# Editing a minibinder against murein peptide amidase A

The target is murein peptide amidase A from Actinomycetota.

Target sequence: MVNAGAAAIAALLLTLPASAHARRVVLGHSVEGRPVDAVELGDPHSSNKLLVVGCIHGNECAGLAIVGALERLPMPAGLDLWVIENLNPDGHAAGTRQNAHGVDLNRNFPWVWRPLGGIYDSGPRPLSEPESRIAYHLILRVRPRISIWFHQHERLVDESGGDIAVERRFSALVGLPLRRLLREPGSAVGWENHRFPGTTAFVVELPAGSLPSAAAVRYARAVLALARKSAG

Starting binder: DDDDDDELTPAELRELERLIRRLERAAARGNREAAELAEVLRDIRDAVRQGRGDGLRDEFLVFRDYIRKLIARGKV

All structures and effects described here come from computation, not from experiment.

## 1. D43G+F63D

Binder Asp43, on helix 2, hydrogen-bonds to target His137 and rests against Leu140. Binder Phe63, on helix 3, lies against target Pro110, Pro126 and Leu127.

D43G+F63D likely makes the binder far looser than the starting design, which remains the running best. The mutant cannot be placed reliably on the target. Glycine removes a hydrogen-bonding side chain and aspartate brings charge to a nonpolar patch, so either could be responsible.

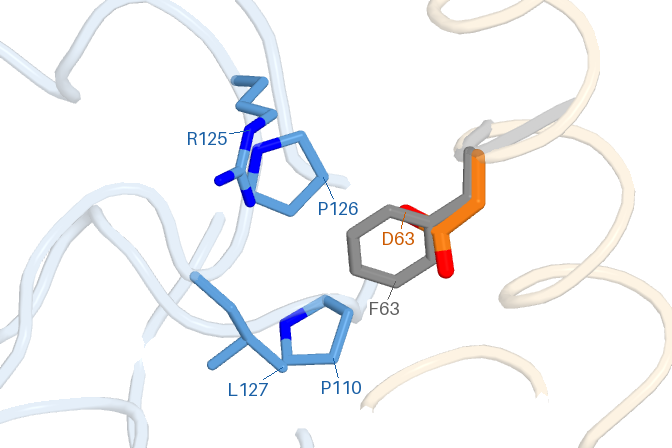
F63D overlaid on the earlier pose, with the old side chain gray, the new one orange, and target Pro110, Arg125, Pro126 and Leu127 blue. Throughout, dashed lines are the polar contacts of just the one model drawn; the discussion ignores those that don't recur across predictions.

## 2. E36W+D58L

Binder Glu36, on helix 2, forms salt bridges with target Arg125 and Arg133, while Asp58, on helix 3, only grazes target Trp111.

Predicted affinity declines steeply from the running best, and no dependable binding mode emerges. Tryptophan cannot replace those salt bridges, which is a plausible cause, though D58L may contribute.

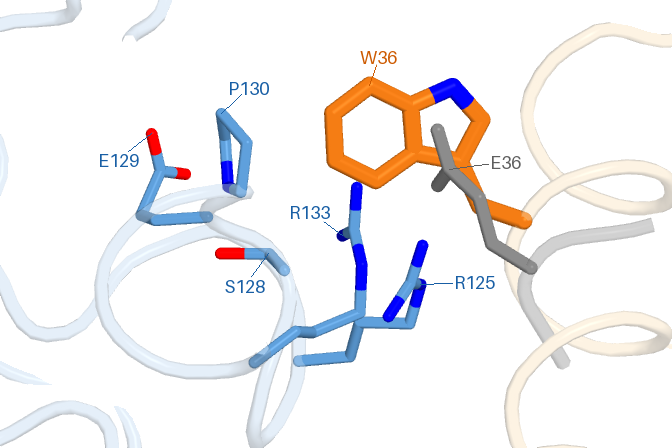
E36W with target Arg125, Ser128, Glu129, Pro130 and Arg133.

## 3. F63I

This edit changes only the binder ring that covers target Pro110, Pro126 and Leu127.

Modelled binding is greatly diminished, and the binder's position becomes uncertain. Isoleucine is also hydrophobic, so the patch probably needs the reach and flat face of an aromatic ring, a common partner for proline.

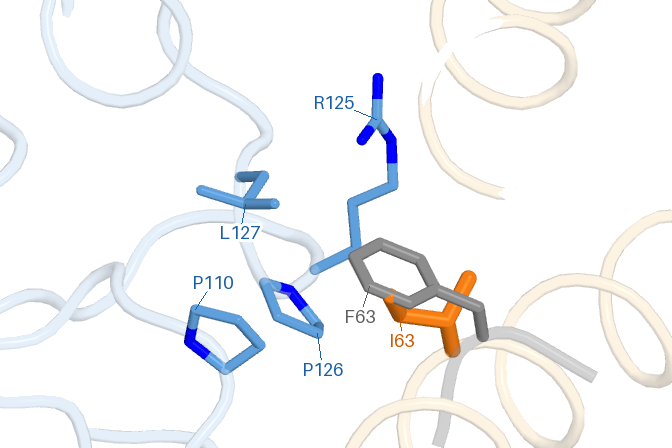
F63I with target Pro110, Arg125, Pro126 and Leu127.

## 4. E36L+F63M

Binder Glu36 pairs with target Arg125 and Arg133, and binder Phe63 sits on the proline patch.

The mutant is predicted to underperform the running best by a wide margin, with no trustworthy complex to inspect. Both a charge and a ring are gone, and their effects cannot be separated.

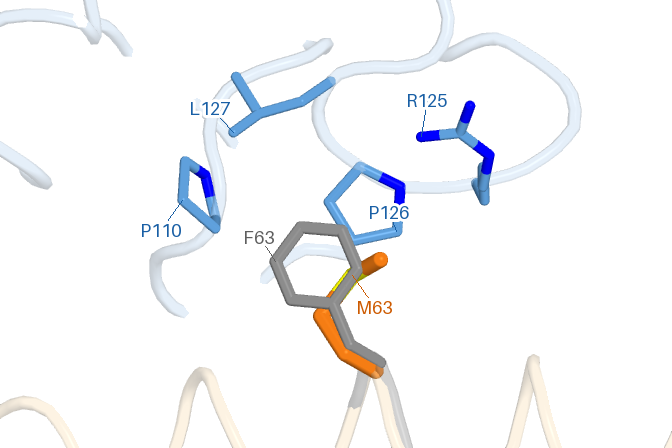
F63M overlaid on the earlier pose, with target Pro110, Arg125, Pro126 and Leu127.

## 5. E39N

Binder Glu39, on helix 2, leans against target His137.

Compared with the running best, E39N is expected to bind much more weakly. Its placement is unresolved, and the modest original contact hardly explains so large a drop. Asparagine's shorter reach, missing charge or lower helix propensity may matter.

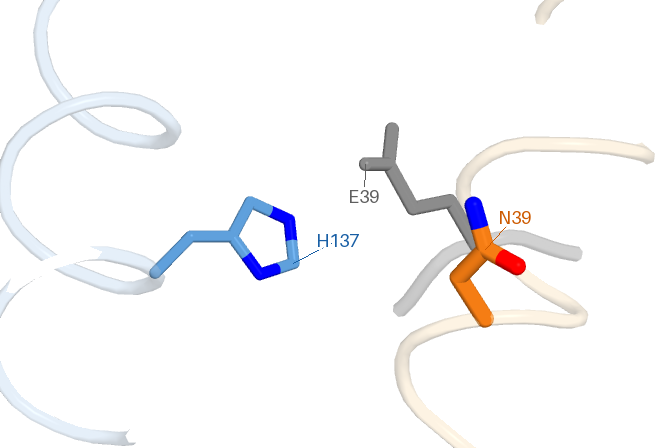
E39N beside target His137.

## 6. D6P+D43R

Binder Asp6, in a loop, brushes target His194. Binder Asp43 engages target His137 and Leu140.

With D6P+D43R, the target is predicted to find the binder a looser partner. No convincing pose results. Arginine may disrupt the hydrogen bond and be repelled by this arginine-rich surface, but the proline's share is unknown.

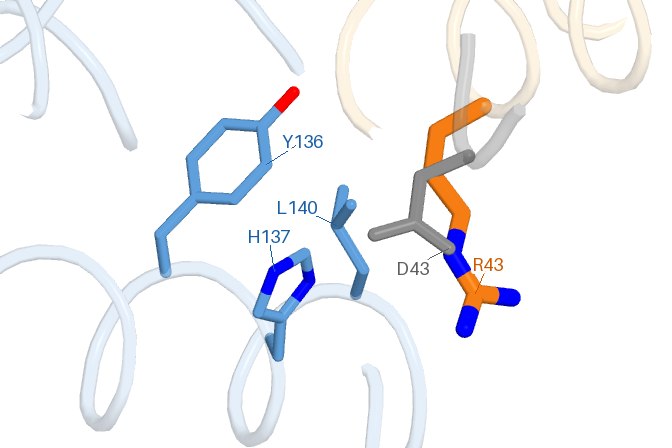
D43R with target Tyr136, His137 and Leu140.

## 7. I44M+A47D

Both binder residues sit on helix 2, where Ile44 lightly touches target Tyr136 and Ala47 just reaches target Arg195.

I44M+A47D is predicted to make a far tighter binder and becomes the running best. Asp47 forms salt bridges with target Arg143 and Arg195, while Met44 only skims target Tyr136 and Arg195. The charge pairing suggests an explanation, although neither edit is tested alone.

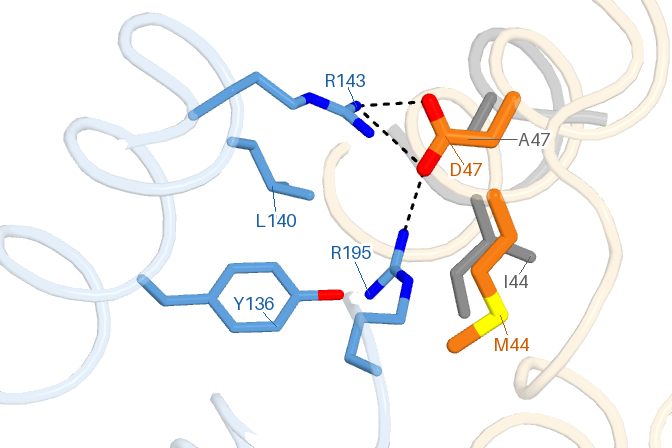
I44M+A47D with target Tyr136, Leu140, Arg143 and Arg195.

## 8. L37W+D47W

Binder Leu37, on helix 2, rests against target Arg125, and the newly installed Asp47 bridges target Arg143 and Arg195.

Computed affinity falls sharply from the running best, and the mutant has no reliable placement. Lost salt bridges, crowding by the bulky tryptophans, or both could account for it.

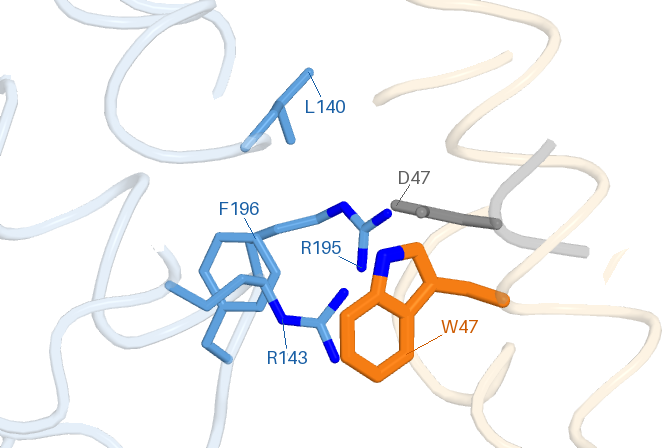
D47W with target Leu140, Arg143, Arg195 and Phe196.

## 9. V62L

Binder Val62, on helix 3, contacts target Pro126.

Predicted binding is enhanced, so V62L joins I44M+A47D in the running best. Leu62 now sits against target Pro110. The longer side chain probably fits the nonpolar patch better, and leucine also suits a helix better than valine does.

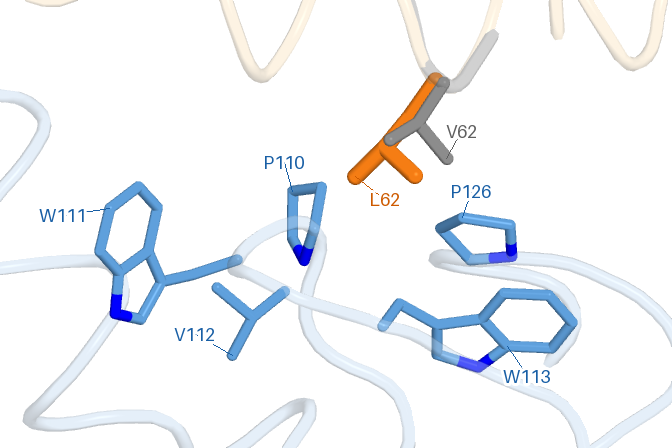
V62L with target Pro110, Trp111, Val112, Trp113 and Pro126.

## 10. L13E

Binder Leu13, on helix 1, has no consistent contact with the target.

The mutant's modelled binding parallels the running best, and the edit is not kept. Glu13 makes no lasting contact either, which probably explains why such a different side chain is tolerated.

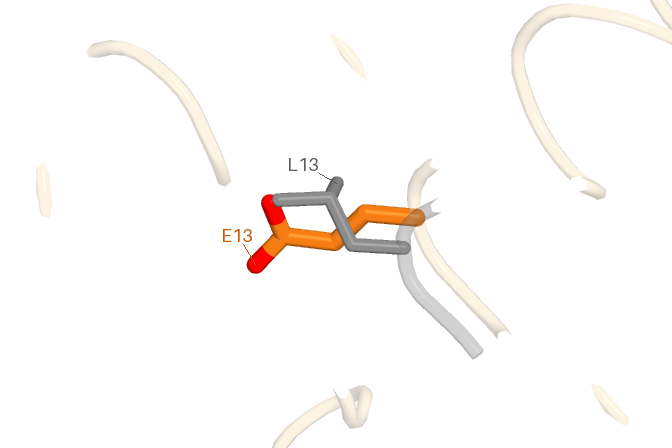
L13E, with no target residue near enough to draw.

## 11. E59F

Binder Glu59, on helix 3, nestles against target Pro110 and Tyr136, hydrogen-bonds to Tyr136 and Trp191, and forms a salt bridge with Arg195.

Against the running best, E59F is expected to bind far more weakly, and its pose is uncertain. Phenylalanine offers packing surface but cannot reproduce the carboxylate's polar network, which is probably what this site needs.

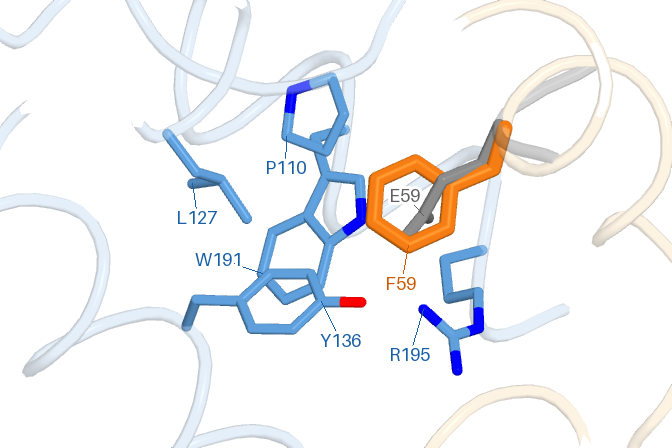
E59F overlaid on the earlier pose, with target Pro110, Leu127, Tyr136, Trp191 and Arg195.

## 12. L56S

Binder Leu56, on helix 3, lies along target Arg195.

With L56S, the target is predicted to find an essentially unchanged partner, so Leu56 stays. Ser56 hydrogen-bonds to target Arg195, and binder Asp58 gains a hydrogen bond to target His194. These may offset the lost packing.

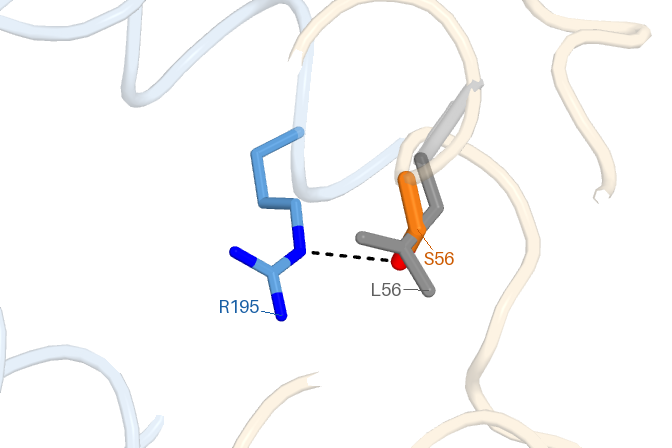
L56S beside target Arg195.

## 13. E33D+M44D

Binder Glu33, on helix 2, forms a salt bridge with target Arg125. Binder Met44 has no persistent target contact in the running best.

E33D+M44D likely makes the binder looser. Yet Asp33 keeps the salt bridge, and Asp44 hydrogen-bonds to target Tyr136. Backbone hydrogen bonds also link binder Arg52 and Asp54 to target Arg195, and binder Asp58 bonds to target His194.

These contacts do not explain the decline. Aspartate's poor helix propensity, or the cost of partly burying a charge at position 44, might outweigh them.

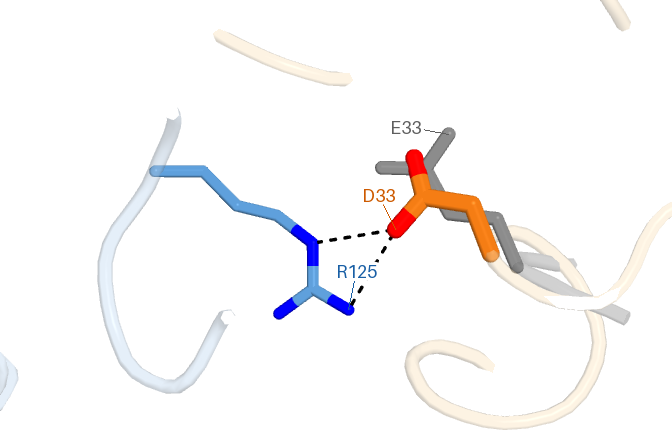
E33D beside target Arg125.

## 14. E33G

Here the only edit is at binder Glu33, the salt-bridge partner of target Arg125.

Predicted affinity declines from the running best. Gly33 loses that contact, although binder Asp58 gains a hydrogen bond to target His194 and binder Leu62 picks up target Pro126. The missing charge pair and a more flexible helix are both plausible causes.

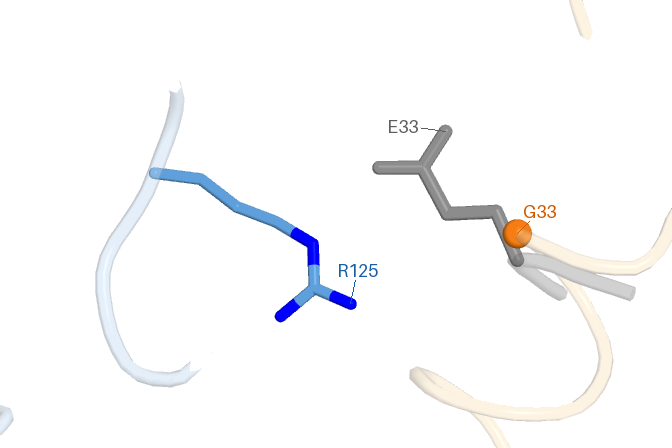
E33G beside target Arg125.

## 15. E33G+L37K

Binder Glu33 and Leu37 both meet target Arg125, one through charge and the other through packing.

Modelled binding is greatly diminished, with no credible pose. The drop exceeds that of E33G alone, suggesting that Lys37 adds harm, perhaps by replacing a snug nonpolar contact with a like charge beside the arginine.

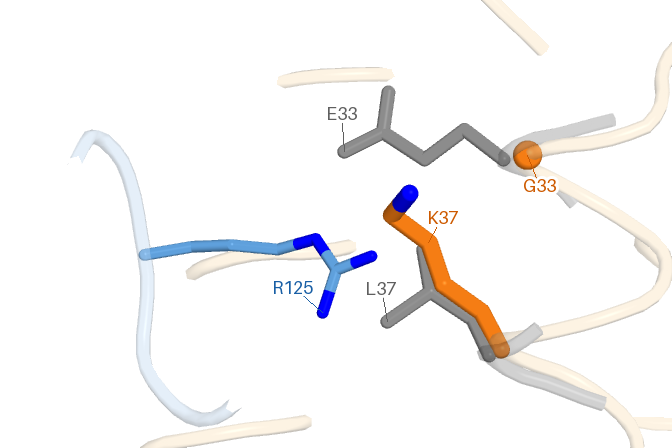
E33G+L37K overlaid on the earlier pose, with target Arg125.

## What this target wants from a binder

The best design carries I44M+A47D+V62L. It has a confidently modelled interface and is predicted to bind far better than the start.

Final binder: DDDDDDELTPAELRELERLIRRLERAAARGNREAAELAEVLRDMRDDVRQGRGDGLRDEFLLFRDYIRKLIARGKV

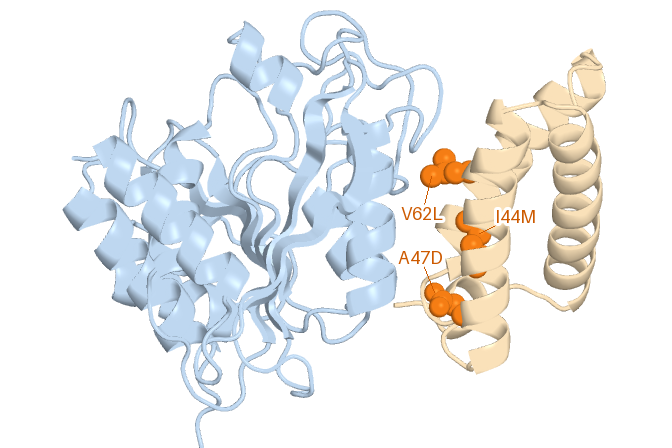
The final complex, with the target pale blue, the binder pale orange and the side chains changed by I44M+A47D+V62L as orange spheres.

The predictions favor acidic binder residues facing the target's arginines: Glu33 and Glu36 at Arg125, Glu36 also at Arg133, and Asp47, introduced alongside Met44, at Arg143 and Arg195. Binder Glu59 ties together target Tyr136, Trp191 and Arg195.

They also favor shaped nonpolar packing on the target patch of Pro110, Pro126 and Leu127, supplied by the binder's aromatic Phe63 with Leu62 beside it. Binder Leu37 at target Arg125, and Glu39 and Asp43 at target His137, look worth keeping. Single edits support the choices at binder positions 33, 39, 59, 62 and 63, while the rest depend on paired edits.

Binder positions 13 and 56 tolerate the polar replacements tried. The predictions argue against removing the interface acids, losing the ring at 63, putting glycine in helix 2, or adding positive charge or bulky tryptophan near the target's arginines.